Target, a 3-hydroxyacyl-[acyl-carrier-protein] dehydratase from Eubacteriales: MLNKEQIMEILPHRPPMLLVDEILEMDEEHAVGTLHLTGDEFFFQGHFPGNPIMPAVFRLEALAQVGGVALLSIPEFKGKTAVYTGIDKAKFRAMAKPGDTLRLEVRFVKRRGPMAVAEGVAWVGDQKAAEAEIKCMVIMD

Starting antibody Fv: VH: QVQLQQSRAELARPGASVKMSCKASGYNFERGSIQWVKQRPGQALEWIGYISPYFEYAKNNQKFKDKATLTADKSSSTAYMQLSSLTSDDSAVYYCARVYDHEIYWGQGTTLTVSS VL: DIVLTQSPAILSVTPGDSVSLSCRASQSIDKHLHWYQQRSHESPRLLITYANTLASGIPSRFSGNGSGTDFTLNINSVETEDFGMYFCQQSGTLPLTFGGGTKLEIK

Predicted complex (target, then binder):
Amino acid sequence: MLNKEQIMEILPHRPPMLLVDEILEMDEEHAVGTLHLTGDEFFFQGHFPGNPIMPAVFRLEALAQVGGVALLSIPEFKGKTAVYTGIDKAKFRAMAKPGDTLRLEVRFVKRRGPMAVAEGVAWVGDQKAAEAEIKCMVIMD
Amino acid sequence: QVQLQQSRAELARPGASVKMSCKASGYNFERGSIQWVKQRPGQALEWIGYISPYFEYAKNNQKFKDKATLTADKSSSTAYMQLSSLTSDDSAVYYCARVYDHEIYWGQGTTLTVSS
Amino acid sequence: DIVLTQSPAILSVTPGDSVSLSCRASQSIDKHLHWYQQRSHESPRLLITYANTLASGIPSRFSGNGSGTDFTLNINSVETEDFGMYFCQQSGTLPLTFGGGTKLEIK
């Protein structure tokens, strides 16, 4: 569906904070993206020396970026910025390490104007590296 | 080994409904989506839609919005497609396929024949 | 909907020949074009993803190129198991759509 250049046309994020590599599937209520971990990502610095593990919060950020692509593709939100308003029910079962590829899936369960609630799941192989309910708001000027 | 086992061939009359199954094995059924595709003899394949078992979320091709209903049962690792108000145009082979990032695994197909 | 036009409809060749199959999209789909093989009475088999990436387990005699609207599947030195139908499919825009196919048959 979308490569990294096309994602940057939608999201305001840039390296090193732009995490998502591509969008595989996207519609009005559902999106799927990927992130391949090379080990050179900034968040491995110090986390942990000799044992690189992707911090759990960046797994959530990757999910939010996938949801952000879908949300900011809506014409009325094009060119805007989405910000978190809450995170509920976060669970982290498997770890994510250099060499892993995350499958990042989100589904919007509620949208009311600029406010949205999405369920997210991040997969490493067949294991859940993150699950959460992410609440966000599009900043309308 | 990833495998999608589809239900046996169906014979139906116009106006009836049928429900086909696609049983997954060899992977975590909740990971990824199941695609459904229609193939009539001598015609291009048509995308019906997909279902995400984790979310129980289905997206249909608008062309099939009132024709096909996609569901999944996590406990049996089985995806279903129900076709309603059958006509002779619904006679085809129907495939399920698992899309796993950049890979795809196909079921063997279910043949539906609609005749009066 | 994006229309994919494949040509030729039928391509008759002798084993050992090299061939090119064409797929043209009605609008730009960047590199979101995939190639499938389907032998008689079998499920489709992915050959090429994203215009030019060889799928896992596919022989290197298969290759793809193109971007935008014009795409080509190449088969270098056709083998007897290669005869059958070949489809292109786009994933650039929903709904997903397929080409009408090219039948590769023995001369």

The site lay mostly on the target's strands, with acidic residues (Glu22, Glu25, Asp27, Glu105) near basic ones (Arg103, Arg107) and nonpolar ones (Leu24, Val121, Trp123). Loops carrying Met1 and Asp126 also contributed. The antibody's heavy chain made most of the contacts, while its light chain reached the target's N-terminus.

Antibody residues are labelled heavy or light and numbered sequentially along each chain. All structures and binding effects here were computational predictions, with no experimental measurement behind them. Each variant was built on and compared with the template, the best design up to that point.

The first variant changed heavy Gly32 to Asp, heavy Tyr50 to Val and heavy Phe55 to Trp, and was far inferior by the score. Heavy Phe55, in CDR-H2, had rested against target His30, Glu105, Val106, Arg107, Glu119 and Val121, and heavy Tyr50 had hydrogen-bonded to target Asp27 and His30. Valine cannot make those side-chain bonds, and tryptophan needs more room than phenylalanine. The complex could not be modelled reliably, however, so the new contacts were unknown.

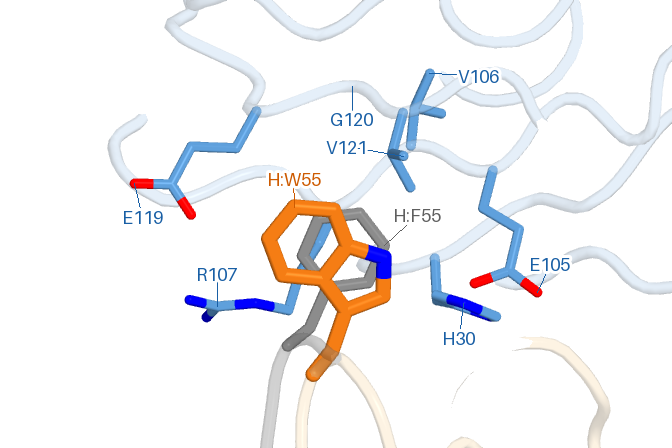
Heavy Phe55 to Trp near target His30, Arg107 and Val121, with the old side chain gray, the new one orange and target residues blue. These views use one predicted model apiece and draw its polar contacts as dashes; the discussion ignores those that don't recur across predictions.

Heavy Arg31 to Lys, heavy Phe55 to Leu and heavy Tyr100 to Arg together also scored far below the template. Heavy Arg31 had lain against target Arg103, Trp123 and Gly125, whereas heavy Tyr100 had only grazed Gly125. Lysine kept the charge and leucine the hydrophobicity, but both gave up flat groups suited to packing. With no dependable binding arrangement predicted, that explanation remained tentative.

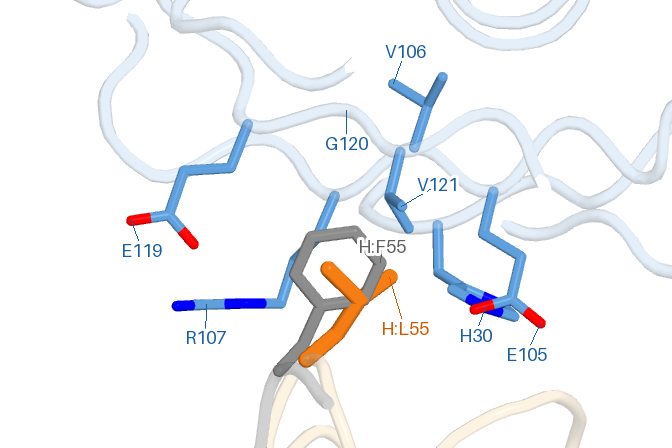
Heavy Phe55 to Leu among target His30, Glu105, Arg107 and Val121.

Pairing heavy Gly32 to Asp with heavy Phe55 to Tyr gave a far inferior score. The aspartate formed a salt bridge with target Arg103, and the tyrosine hydrogen-bonded to the backbone of target Gly120 and Val121. Yet the ring left target His30 and Val106, and heavy Asp101 lost both its bridge to Arg103 and its packing on target Leu24. The new polar bonds may simply have displaced more useful contacts.

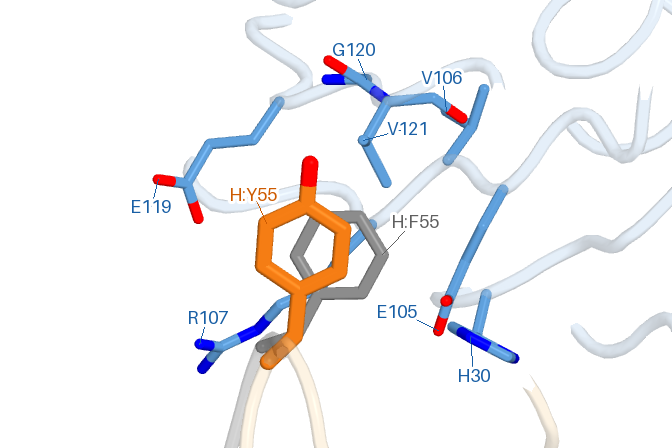
Heavy Phe55 to Tyr with target His30, Arg107, Gly120 and Val121.

With heavy Tyr57 to Ser and light Asp30 to Gly, the design was inferior by the score. The tyrosine had hydrogen-bonded to target Asp27 and packed against Asp27, Glu29, His30 and Arg107, while the short serine reached only Arg107. The glycine gave up a hydrogen bond to target Asn3. Despite some gains elsewhere, both substitutions removed contacts, so either could have been responsible.

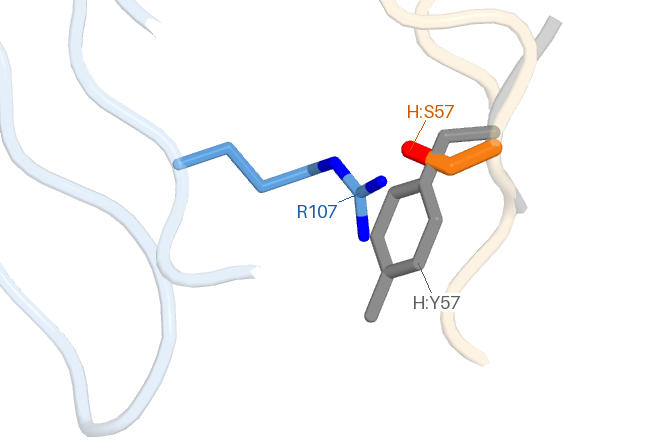
Heavy Tyr57 to Ser beside target Arg107, with the old binder overlaid on the new pose.

The variant carrying heavy Tyr50 to Arg and heavy His102 to Tyr was superior by the score and became the template. In place of the tyrosine's hydrogen bonds to target Asp27 and His30, the arginine formed salt bridges with Glu25 and Asp27 and bonded to the Met26 backbone. Its long, positive side chain plausibly suited this acidic pair. In CDR-H3, heavy Tyr102 kept the histidine's hydrogen bond to target Glu22, added one to Thr34 and packed against Glu22 and Leu24. Their separate contributions were unknown.

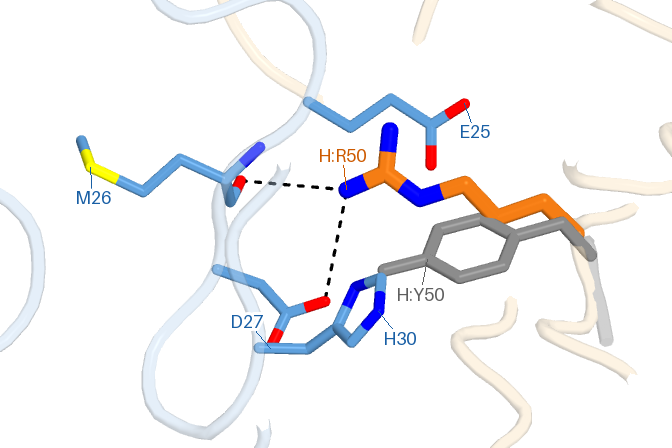
Heavy Tyr50 to Arg facing target Glu25, Met26, Asp27 and His30.

Heavy Gly32 to Gln, heavy Phe55 to Arg and light His32 to Trp made a variant far inferior by the score. Light His32 had packed against target Met1 and Leu2 and hydrogen-bonded to Gln6 and the Met1 backbone. No trustworthy model of the complex emerged. The bulkier residues may have crowded the interface, and an arginine at heavy 55 would have brought positive charge close to target Arg107.

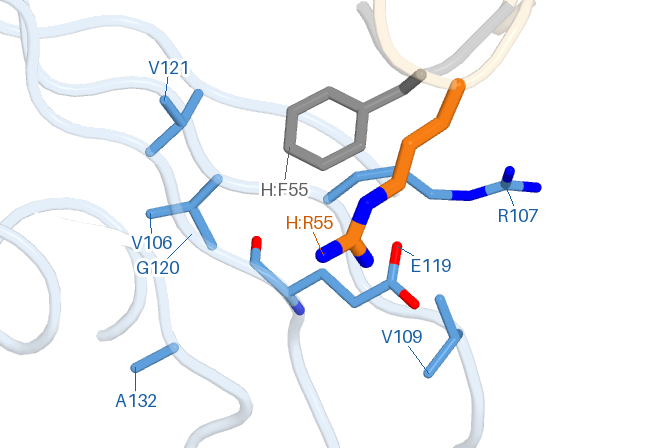
Heavy Phe55 to Arg near target Arg107, Glu119 and Val121, with the variant overlaid on the earlier design's pose.

Heavy Tyr57 to Ser returned alongside light Lys31 to Asn, and the score judged the pair inferior. Again the serine retained only target Arg107, and heavy Arg50 also lost its bridge to target Glu25. Light position 31 went from no stable contact to merely brushing target Met1. The same loss with two different partners suggested that the tyrosine mattered.

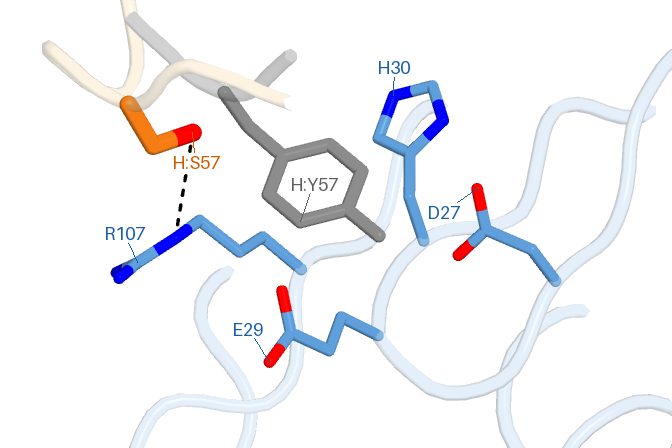
Heavy Tyr57 to Ser with target Asp27, Glu29, His30 and Arg107.

Combining heavy Tyr100 to Asp with light Lys31 to Asn left the score essentially unchanged, and the template was kept. The tyrosine had only skimmed target Gly125 and Asp126, and neither new residue engaged the target consistently. Heavy Ser33 lost its hydrogen bond to target Glu25, amid other small exchanges, without evident cost. The apparent tolerance of light Asn31 strengthened the case that removing heavy Tyr57 had hurt the previous variant.

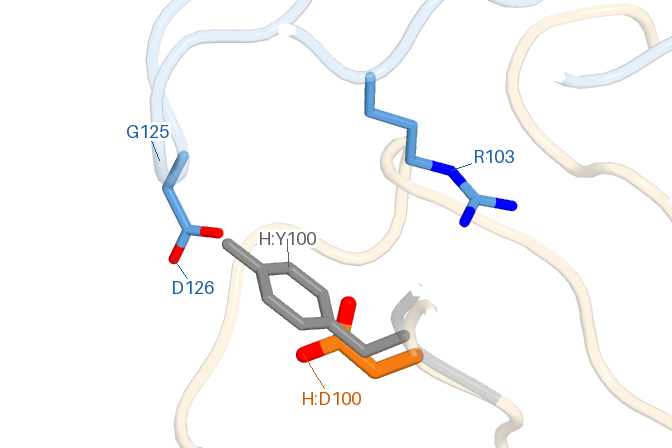
Heavy Tyr100 to Asp near target Arg103, Gly125 and Asp126.

The score fell far below the template's with heavy Phe55 to Thr, heavy Asp101 to Arg and light His32 to Val. Threonine offered much less packing surface than the ring, and valine lacked the histidine's polar atoms. Arginine reversed the charge that had paired with target Arg103. Each was a plausible liability, but the predicted complex was too uncertain to distinguish them.

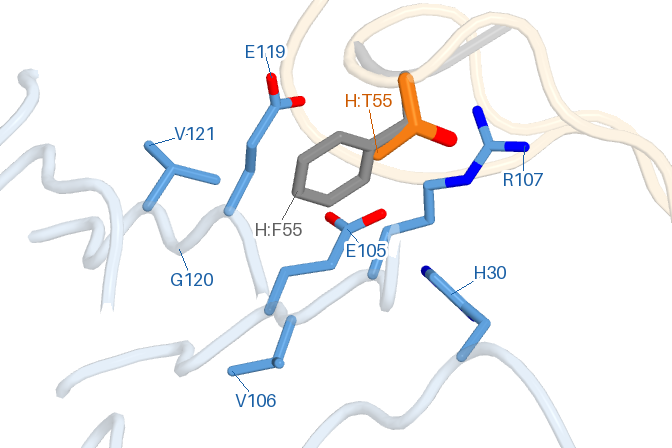
Heavy Phe55 to Thr near target His30, Arg107 and Val121, with the variant overlaid on the earlier design's pose.

Heavy Ser33 to Thr, together with the reversion of heavy Arg50 to Tyr, proved far inferior by the score. Both residues lost their bonds to target Glu25. The threonine only grazed target His30, and the tyrosine made just a hydrogen bond to Asp27, which heavy Tyr57 no longer held. This fitted a preference for positive charge at heavy 50, although the threonine may have shared the blame.

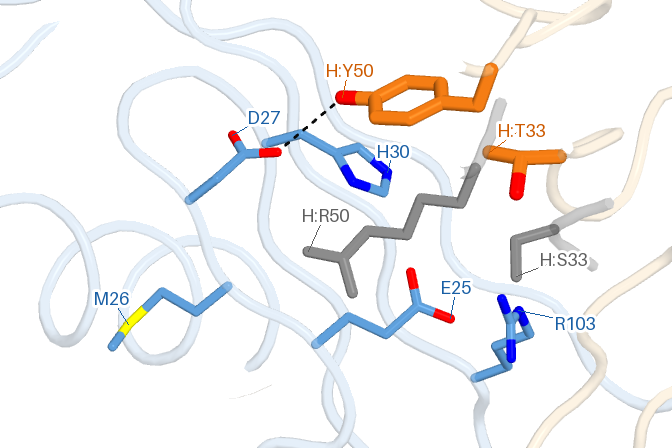
Heavy Arg50 to Tyr and heavy Ser33 to Thr near target Glu25, Asp27 and His30.

A variant with heavy Ser52 to Val, heavy Arg98 to Gly and light Leu94 to Val was likewise far inferior. The serine had packed against target His30 and hydrogen-bonded to Glu105, whereas valine, lacking a hydroxyl, scarcely reached either. The other two positions lost only marginal contacts, though glycine might have loosened the base of CDR-H3. Heavy Asn28 also lost its hydrogen bonds to target Asp126.

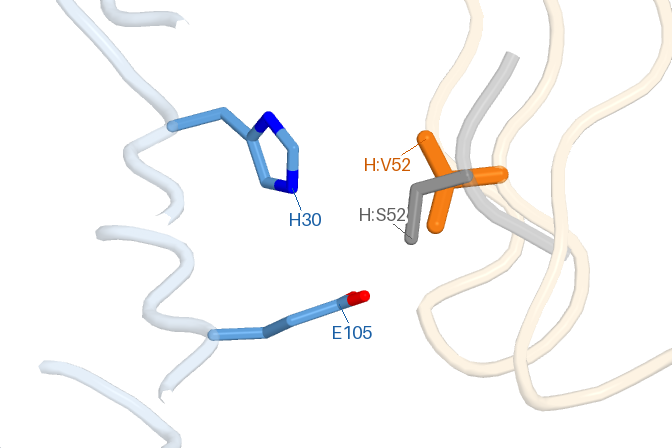
Heavy Ser52 to Val beside target His30 and Glu105.

Changing heavy Glu30 to Ile, heavy Ser52 to Ile and heavy Tyr54 to Arg produced a far inferior score. The glutamate had bridged to target Lys128 and packed on Trp123, while the tyrosine had covered target Val121 and hydrogen-bonded to Glu131. The isoleucines could replace neither the salt bridge nor the serine's bond to target Glu105. The variant's placement on the target was unresolved, leaving these as possible causes only.

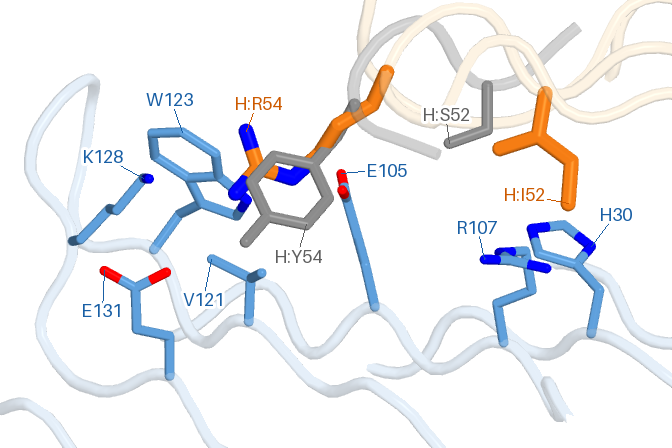
Heavy Tyr54 to Arg and heavy Ser52 to Ile near target Glu105, Val121 and Glu131.

Heavy Tyr100 to Asp, heavy Asp101 to Asn and light Leu96 to Tyr yielded a design superior by the score, which became the template. This time heavy Asp100 formed a salt bridge with target Arg103. Heavy Asn101 exchanged its predecessor's bridge for a hydrogen bond to that arginine and stayed against target Leu24. Light Tyr96 came into faint contact with target Leu24 and Glu25. Since heavy Asp100 had brought no net gain beside Asp101, neutralizing its neighbour may have freed it to reach Arg103, though the light substitution could also have helped.

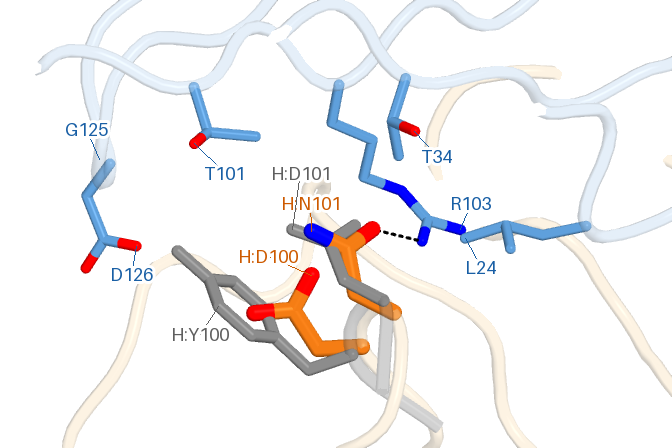
Heavy Asp101 to Asn and heavy Tyr100 to Asp near target Leu24 and Arg103.

Heavy Tyr27 to Phe, heavy Asn101 to Arg and light Ser91 to Thr came out inferior by the score. The arginine kept the packing on target Leu24 but traded the bond to Arg103 for a salt bridge with Glu22. The other two positions had at most glancing contacts before and after. The antibody shifted, and heavy Asn28 lost its hold on target Trp123 and Asp126. Repulsion from Arg103 could explain why both variants with heavy Arg101 fared poorly, but neither isolated it.

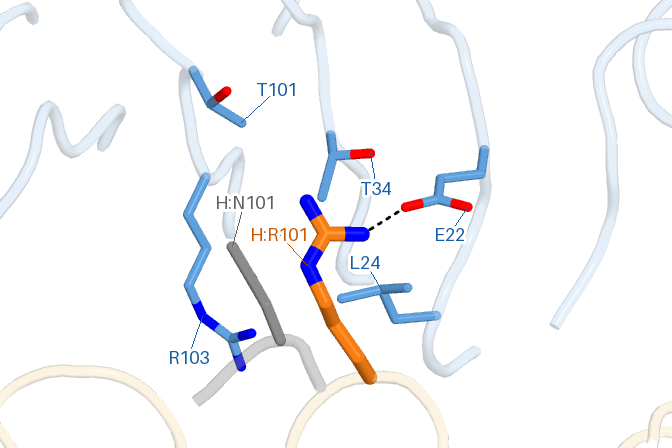
Heavy Asn101 to Arg with target Glu22, Leu24 and Arg103.

The best design overall carried heavy Tyr50 to Arg, heavy Tyr100 to Asp, heavy Asp101 to Asn, heavy His102 to Tyr and light Leu96 to Tyr. It was far superior to the start by the score, and its interface was predicted with confidence.

Final sequence: VH: QVQLQQSRAELARPGASVKMSCKASGYNFERGSIQWVKQRPGQALEWIGRISPYFEYAKNNQKFKDKATLTADKSSSTAYMQLSSLTSDDSAVYYCARVDNYEIYWGQGTTLTVSS VL: DIVLTQSPAILSVTPGDSVSLSCRASQSIDKHLHWYQQRSHESPRLLITYANTLASGIPSRFSGNGSGTDFTLNINSVETEDFGMYFCQQSGTLPYTFGGGTKLEIK

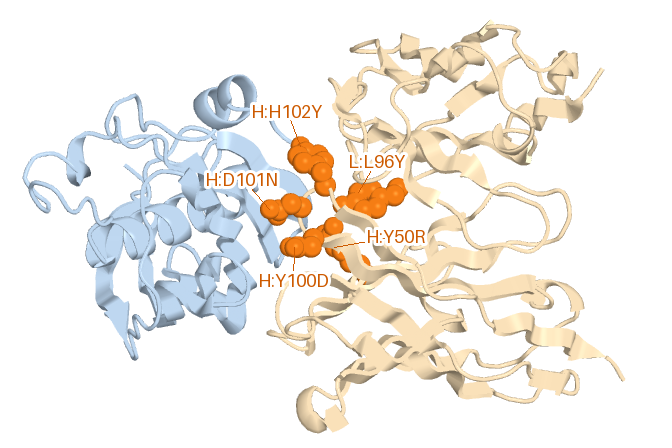
The whole final complex, with the target pale blue, the antibody pale orange and side chains differing from the start as orange spheres.

For this target, the predictions favored matching charge locally: arginine at heavy 50 against target Glu25 and Asp27, and aspartate at heavy 100 with a neutral asparagine at heavy 101 against target Arg103. They also favored aromatic cover, with heavy Phe55 and Tyr57 around target His30 and Arg107, heavy Tyr54 on Val121, and heavy Tyr102 over Glu22 and Leu24. Heavy Asn28, Glu30 and Arg31 held the edge around target Trp123, while light His32 held target Met1.

The changes the predictions disfavored were replacing heavy Phe55, even with another aromatic, shortening heavy Tyr57, enlarging heavy Gly32, making heavy 52 hydrophobic and placing arginine at heavy 101. All were tested in combination, so the evidence applied more firmly to the sets than to any single substitution. New salt bridges did not guarantee better predicted binding when established contacts were lost along the way.